The target was a uracil-DNA glycosylase-like domain-containing protein.

Target sequence: MNRITLKPFVRENLDILFVGLNPAVISNQKGHYFSVKQSFWNQLYKSGLILKEVDKEYADECIFGDTVFNINQRNFGITDLVTNIANSNSTEVTPTINDCIQLERTILEYKPKVAIILHSKVLKIFIHKHLGLKKKYFSNCGNMGQLLRNSDTTFFNIAFPHGNAIPDAAKIERYKEVKEFILK

Starting nanobody, numbered sequentially along the chain: EVQLVESGGGVVQPGGSLRLSCAASGFTFSKYAMYWYRQAAGIERELIAYIFPGGLTNYVDSVKGRFTISRDNSENTMYLQMNSLRAEDTGLYYCARREDLRGASPRKPSAMDHWGQGTLVTVSS

Computed backbone of the complex, before any changes:
């Protein structure tokens, strides 16, 4: 399964693992996460999770590929639920059972302190359906607690950076909550 | 075949200045973070400064305010402007390209997959 998509930034000792649905077409063509719009990076900066404004074109290298611009040099990474398909329209992205198994494996193996679910379809398919949870979590709900057996990872849901009705300020506030959580 | 070629080293008096260049070929230079290291006799290579593809820079404390790293992506070249040079700046200066791996520590020599041959800087007297 060697399709051209973005390589994840995943390693041991992550403070935050960001989890998206899948790469957008243009981001995948550029080879960089969140390289089309500035909104994600601005939200991280305004929350204080990152210490500098970073240009979207190469920001993932600075923020996920290094720690020097992250609050207290904390370790941030990123992956997607669907890693083998680039598509800008989420209604056309159908995660498989294997996608969910691999994401769960990644979280169990690398044990990030926090996993941030960035997309409502990931919330629906991975959190509600795959993990089999009775509780329904709503978009941008923030702290969802520890959701995996055998894992201390705390899950947060923060709304996707753009393309929805949730204001920037509400997303920034959820990122501040994550910041307070990892710094404690 | 990735190649990195340093130039601009030489002998200079304390307080003087030098400008080093690292000419790159064999890869898409604009997509890589680039690094300057130096090595004094009998000491391990030490990080000096680095520059991300988007132009953000970082420096070790001992060179902050004296050294400036820059890049010209149209010329596939990275630069190190060294001012107010001191005797302890003497050494062999290397440019390096960061490995395109997303699990390695970005600040250790082991994270670099290609090195130049080095250019000697001697601050004498």
């Amino acid at each position: 399964m060697n399709r051209i998509t973005l390589k994840p930034f995943v390693r041991e000792n992550l403070d935050i693992l960001f989890v998206g649905l899948n790469p957008a077409v243009i981001s995948n063509q550029k080879g960089h996460y969140f390289s089309v719009k500035q909104s994600f990076w601005n939200q991280l900066y305004k929350s204080g999770l990152i210490l500098k404004e970073v240009d979207k074109e190469y920001a993932d290298e600075c923020i996920f590929g290094d720690t020097v611009f992250n609050i207290n040099q904390r370790n941030f990474g990123i992956t997607d639920l669907v890693t083998n398909i680039a598509n800008s329209n989420s209604t056309e992205v159908t995660p498989t059972i294997n996608d969910c198994i691999q994401l769960e494996r990644t979280i169990l193996e690398y044990k990030p302190k926090v996993a941030i679910i960035l997309h409502s379809k990931v919330l629906k398919i991975f959190i509600h359906k795959h993990l089999g949870l009775k509780k329904k979590y709503f978009s941008n709900c923030g702290n969802m607690g520890q959701l995996l057996r055998n894992s201390d990872t705390t899950f947060f849901n923060i709304a996707f950076p753009h393309g929805n009705a949730i204001p920037d300020a509400a997303k920034i506030e959820r990122y501040k909550e994550v910041k307070e959580f990892i710094l404690k | 075949e990735v190649q990195l070629v340093e130039s601009g080293g030489g002998v200079v008096q304390p307080g003087g200045s030098l400008r080093l260049s690292c000419a790159a070929s064999g890869f898409t230079f604009s997509k890589y973070a680039m690094y300057w290291y130096r090595q004094a006799a009998g000491i391990e290579r030490e990080l000096i400064a680095y520059i991300f593809p988007g132009g953000l820079t970082n420096y070790v404390d001992s060179v902050k305010g004296r050294f400036t790293i820059s890049r010209d992506n149209s010329e596939n070249t990275m630069y190190l402007q060294m001012n107010s040079l001191r005797a302890e700046d003497t050494g062999l200066y290397y440019c390096a390209r960061r490995e395109d791996l997303r699990g390695a520590s970005p600040r250790k020599p082991s994270a670099m997959d290609h090195w130049g041959q080095g250019t000697l800087v001697t601050v004498s007297s």

All structures and effects on binding described here were computed, and none was tested by experiment.

## Tyrosine at 102

The first variant put tyrosine in place of Arg102 in the binder's CDR3, and the predicted verdict was an improved binder. Arginine had rested against target Lys7 and Phe9, with hydrogen bonds to Lys7 and Arg11 and a salt bridge to Glu61. Tyrosine gave up those polar links and lay against Lys7, Pro8 and Phe9, while binder Tyr50 gained packing on target Asp66. A ring may have suited this partly nonpolar loop better than a flexible, charged chain. This variant became the parent sequence.

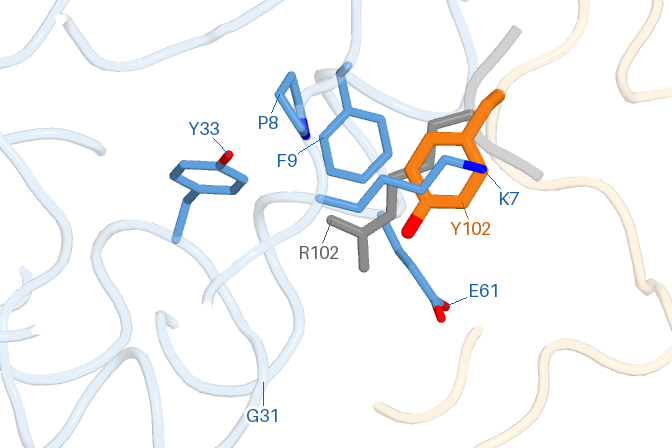
Tyrosine (orange) in place of binder Arg102 (gray), with target residues in blue, including Lys7, Pro8, Phe9 and Glu61. The close-ups each come from a single predicted structure, whose polar contacts are dashed; the discussion ignores those that don't recur across predictions.

## Lysine at 107

With lysine in place of Arg107 in CDR3, predicted recognition of the target was far poorer. Arginine had formed a salt bridge with target Asp66, whereas lysine only grazed target Gln73. Keeping the positive charge did not preserve the pairing, although this did not establish the lost bridge as the cause. The mutation was dropped.

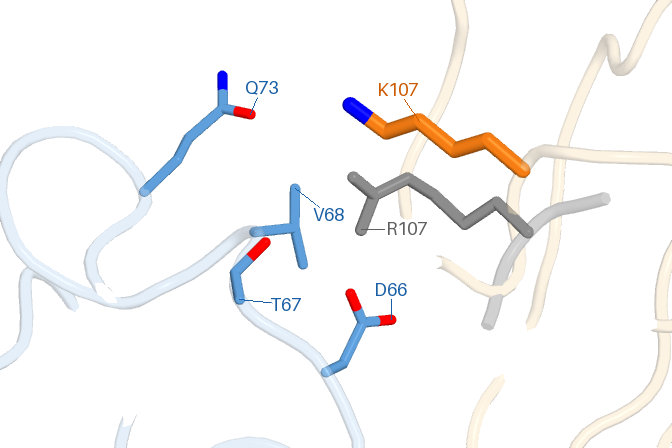
Lysine in place of binder Arg107, with target Asp66, Thr67, Val68 and Gln73.

## Threonine at 101

The modeled effect of threonine in place of Leu101 in CDR3 was a large reduction in target engagement. Leucine had packed against target Glu61, but threonine merely brushed Lys7. Its binder neighbors rearranged: Arg98 and Tyr102 gained polar links to target Glu61, Asp100 gained one to Lys7, and Tyr102 left Pro8. These additions apparently could not replace the fit of the larger, nonpolar leucine, which was retained.

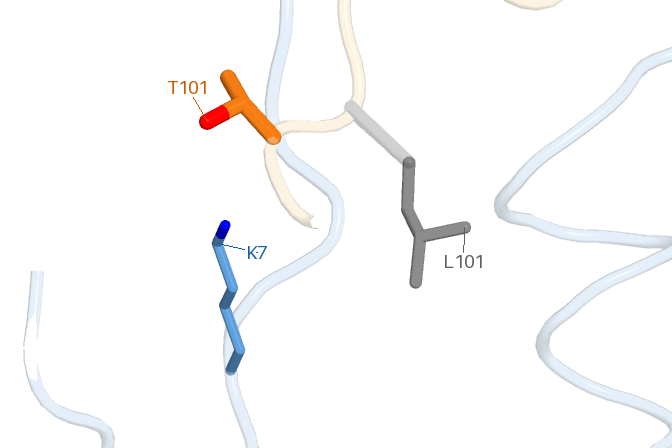
Threonine in place of binder Leu101 near target Lys7, with the old binder laid onto the new pose.

## Tryptophan at 53

Tryptophan in place of Pro53 in CDR2 seemed to hurt predicted binding severely. Proline had sat against target Tyr58 and Glu61, and the variant could not be placed reliably on the target. The bulky indole may have lacked room, or the loop may have needed proline's rigidity. The parent sequence stood.

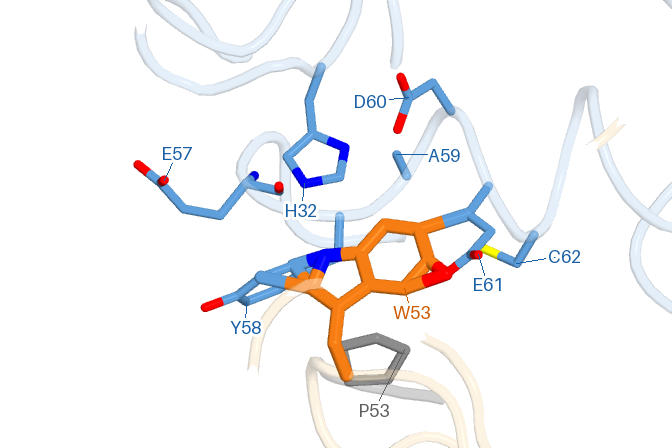
Tryptophan in place of binder Pro53, with target residues including Tyr58, Glu61 and Cys62.

## Tyrosine at 98 and serine at 101

For tyrosine in place of Arg98 together with serine in place of Leu101, the computed verdict was a badly impaired binder. In the parent sequence, these CDR3 residues had supplied a hydrogen bond to the backbone of target Gly65 and packing against Glu61, respectively. No dependable binding arrangement emerged, and this variant could not apportion the damage between its mutations. Neither was kept.

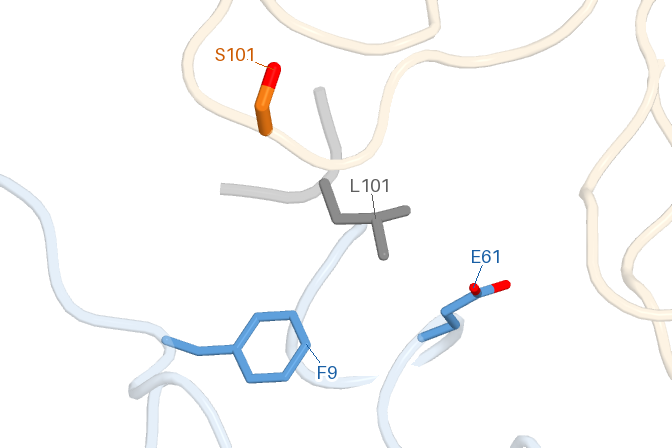
Serine in place of binder Leu101 near target Phe9 and Glu61, with the variant laid onto the earlier design's pose.

## Serine at 106

In the variant with serine in place of Pro106 in CDR3, recognition was predicted to be much poorer. Proline had leaned on target Asp66, and without it the binder's position was uncertain. Serine removed both a small nonpolar surface and a backbone restraint, either of which could have mattered. Proline stayed.

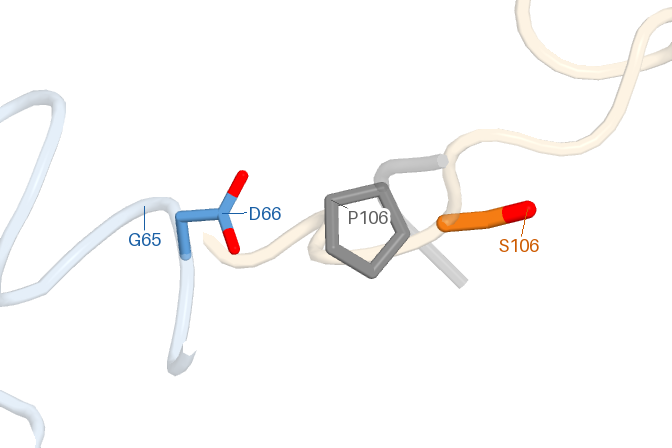
Serine in place of binder Pro106, with target Gly65 and Asp66.

## Tyrosine at 58 and glutamine at 107

Tyrosine in place of Asn58 in CDR2, combined with glutamine in place of Arg107 in CDR3, improved modeled engagement relative to the parent sequence. Tyrosine packed against target Val68, as asparagine had, perhaps offering the valine a broader nonpolar face. Glutamine gave up the salt bridge to target Asp66 and made only glancing contact with Val68.

Neither mutation was tested alone, so neither could take the credit. The bridge was dispensable in this combination, however, which left the earlier lysine result without a clear explanation. Both mutations entered the parent sequence.

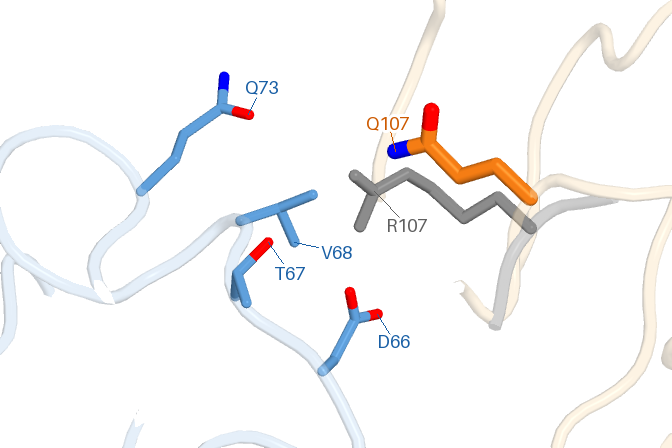
Glutamine in place of binder Arg107, with target Asp66, Thr67, Val68 and Gln73.

## Phenylalanine at 101

Phenylalanine in place of Leu101 appeared to do great harm to predicted binding. Leucine by then lay against target Phe9 and Glu61. The ring kept both contacts and reached Gly65, and binder Phe52 gained packing on target Glu61. The contacts therefore did not explain the decline, though a rigid ring may have fitted less comfortably. Leucine was kept.

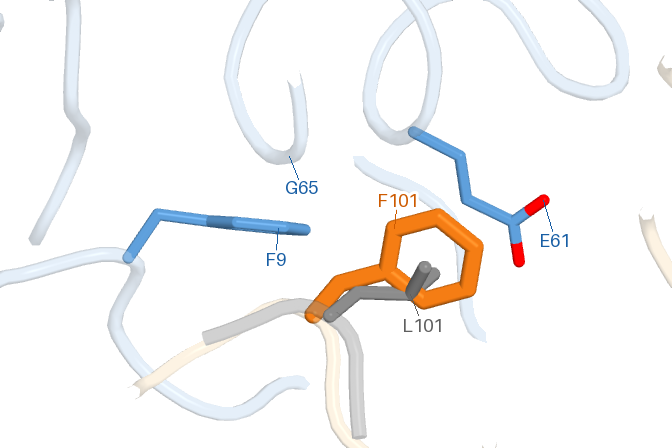
Phenylalanine in place of binder Leu101, with target Phe9, Glu61 and Gly65.

## Tyrosine at 98

Tyrosine in place of Arg98, this time alone, gave a binder predicted to be severely impaired. Arginine had hydrogen-bonded to the backbone of target Gly65, and the variant yielded no trustworthy complex. Tyrosine could also donate a hydrogen bond, but its stiff ring probably could not reproduce arginine's geometry. It was not carried forward.

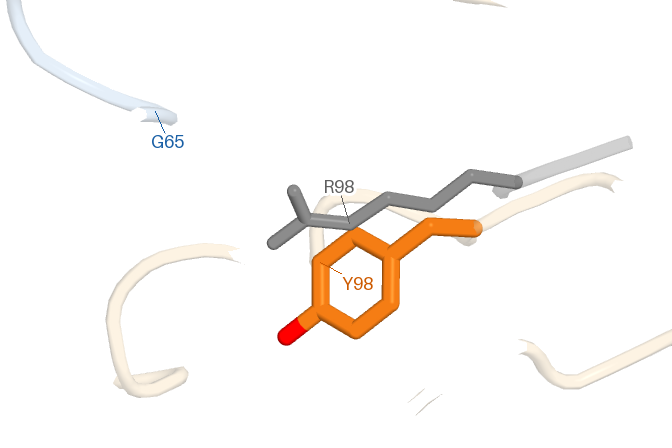
Tyrosine in place of binder Arg98, with target Gly65.

## Threonine at 98

With threonine in place of Arg98, computed recognition was far poorer. No reliable placement was found, so nothing could be seen replacing the bond to target Gly65. Threonine was uncharged and probably too short to span the same distance. The parent sequence was unchanged.

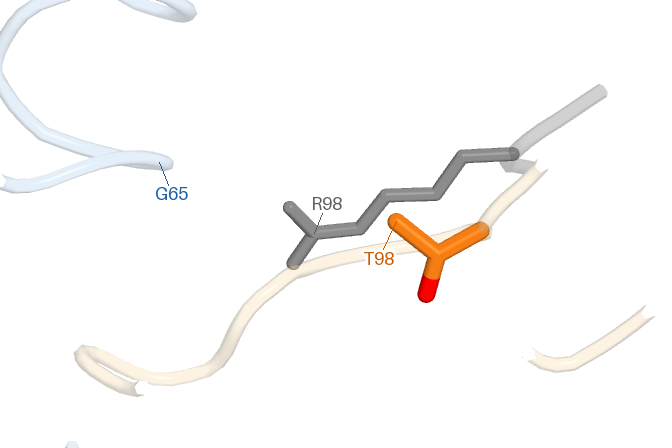
Threonine in place of binder Arg98, with target Gly65.

## Histidine at 98

The expected effect of histidine in place of Arg98 was sharply reduced engagement. Where arginine had reached target Gly65, the variant's contacts were too uncertain to read. Histidine offered nitrogen donors, but on a shorter, mostly neutral side chain, suggesting that hydrogen-bonding ability alone was insufficient. Arginine remained.

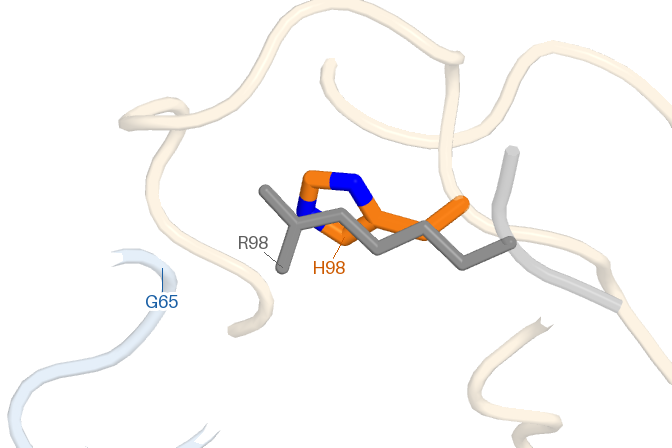
Histidine in place of binder Arg98, with target Gly65.

## Asparagine at 102

Asparagine in place of Tyr102 seemed to help predicted binding. Tyrosine had been resting on target Lys7 and Phe9. Asparagine kept the Phe9 contact and formed hydrogen bonds to Arg11 and to the backbone of Pro8 and Val10, although binder Pro106 lost its packing on target Asp66. The compact amide, both donor and acceptor, plausibly matched the loop's exposed backbone better than tyrosine or arginine had. The variant became the parent sequence.

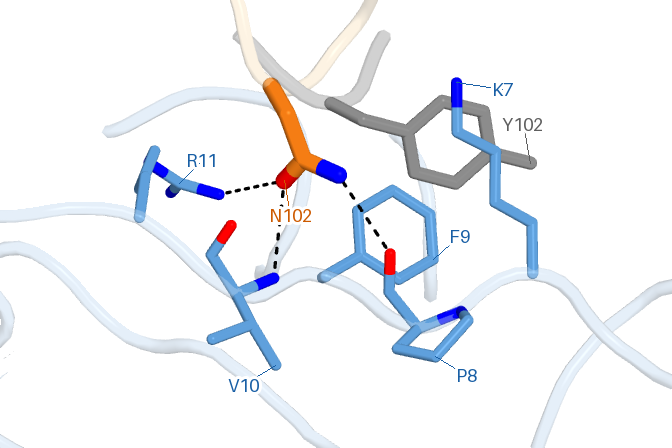
Asparagine in place of binder Tyr102, with target Lys7, Pro8, Phe9, Val10 and Arg11.

## Leucine at 98

For leucine in place of Arg98, the modeled verdict was a greatly impaired binder. Leucine had no side-chain donor for target Gly65 and held no consistent contact with the target. Binder Leu101 shifted from target Phe9 to Gly65, and binder Asn102 lost its bond to Pro8. Arginine may thus have helped position the rest of CDR3, and it was retained.

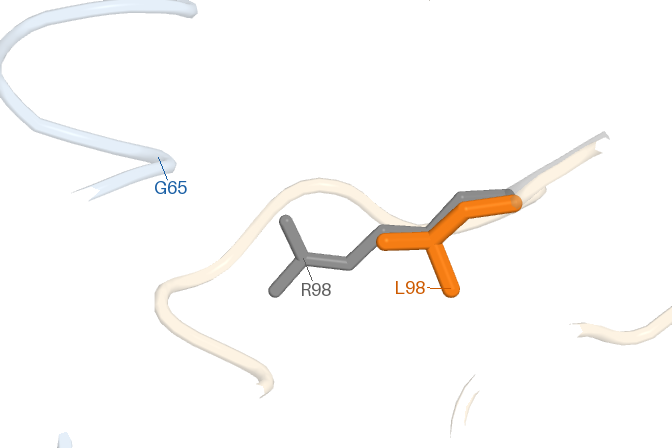
Leucine in place of binder Arg98, with target Gly65.

## Asparagine at 101

In the variant with asparagine in place of Leu101, predicted recognition was much poorer. Packing against target Phe9 and Glu61 gave way to faint contact with Lys7, Phe9 and Arg11. Binder Asn102 lost its hold on target Pro8, Phe9 and Val10, while binder Arg98 gained a salt bridge to Asp66. Because asparagine was close to leucine in size, nonpolar character appeared to matter along with shape. The mutation was discarded.

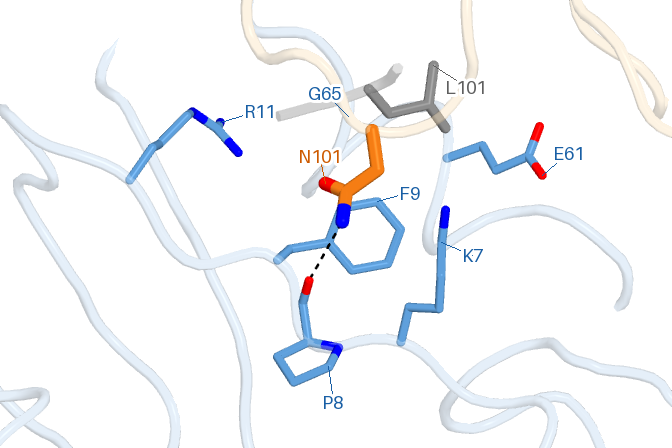
Asparagine in place of binder Leu101, with target residues including Lys7, Phe9, Arg11 and Glu61.

## Arginine at 102

Arginine in place of Asn102, a return to the starting residue, greatly reduced modeled engagement relative to the parent sequence. It lay against target Lys7 and Phe9 but lacked asparagine's hydrogen bonds to Pro8, Val10 and Arg11, and its original salt bridge to Glu61 did not return. Binder Leu101 also lost its packing on target Phe9. The long side chain seemed poorly matched to this loop, and asparagine stayed.

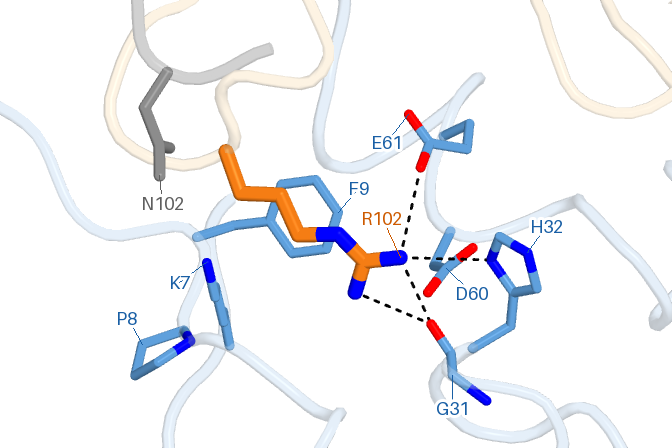
Arginine in place of binder Asn102 near target Lys7, Pro8, Phe9 and Glu61, with the old binder laid onto the new pose.

## What the predictions favored

The best design carried tyrosine in place of Asn58, asparagine in place of Arg102 and glutamine in place of Arg107. It was predicted to bind far better than the starting nanobody, with moderate confidence in the modeled interface.

Final sequence: EVQLVESGGGVVQPGGSLRLSCAASGFTFSKYAMYWYRQAAGIERELIAYIFPGGLTYYVDSVKGRFTISRDNSENTMYLQMNSLRAEDTGLYYCARREDLNGASPQKPSAMDHWGQGTLVTVSS

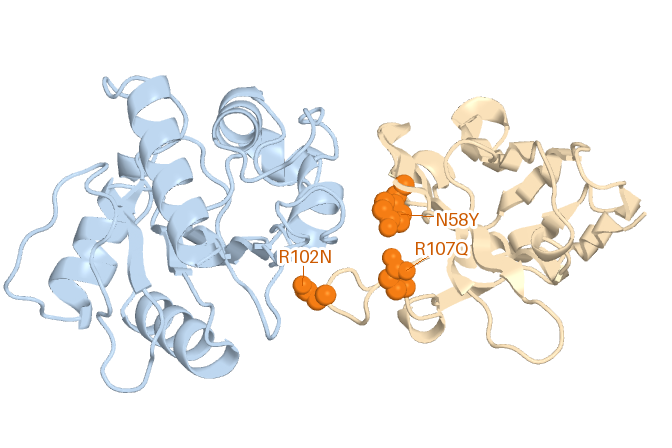
The final complex, with the target pale blue, the binder pale orange and the side chains that differ from the start as orange spheres.

In the final model, CDR2 supplied a largely aromatic and nonpolar surface. Binder Tyr50 hydrogen-bonded to target Asp66 and packed against it and Val68, while binder Phe52 covered Cys62, Asp66 and Phe69. Binder Pro53 met target Tyr58, binder Leu56 met Val54 and Phe69, and the binder's own Tyr58 met Val68. Positions 50, 52 and 56 were never varied, and tyrosine at 58 was supported only together with glutamine at 107.

In CDR3, the predictions favored arginine at 98 to reach the backbone of target Gly65, leucine at 101 to fit against Phe9 and Glu61, and asparagine's small amide at 102 to hydrogen-bond along the target loop from Pro8 to Arg11. They disfavored every replacement tried at 98, polar or aromatic residues at 101, arginine at 102, lysine at 107, and exchanging the prolines at 53 and 106 for tryptophan and serine, respectively. Extra contacts or salt bridges did not ensure a predicted gain, and this site appeared to prefer closely fitting side chains and hydrogen bonds to its backbone.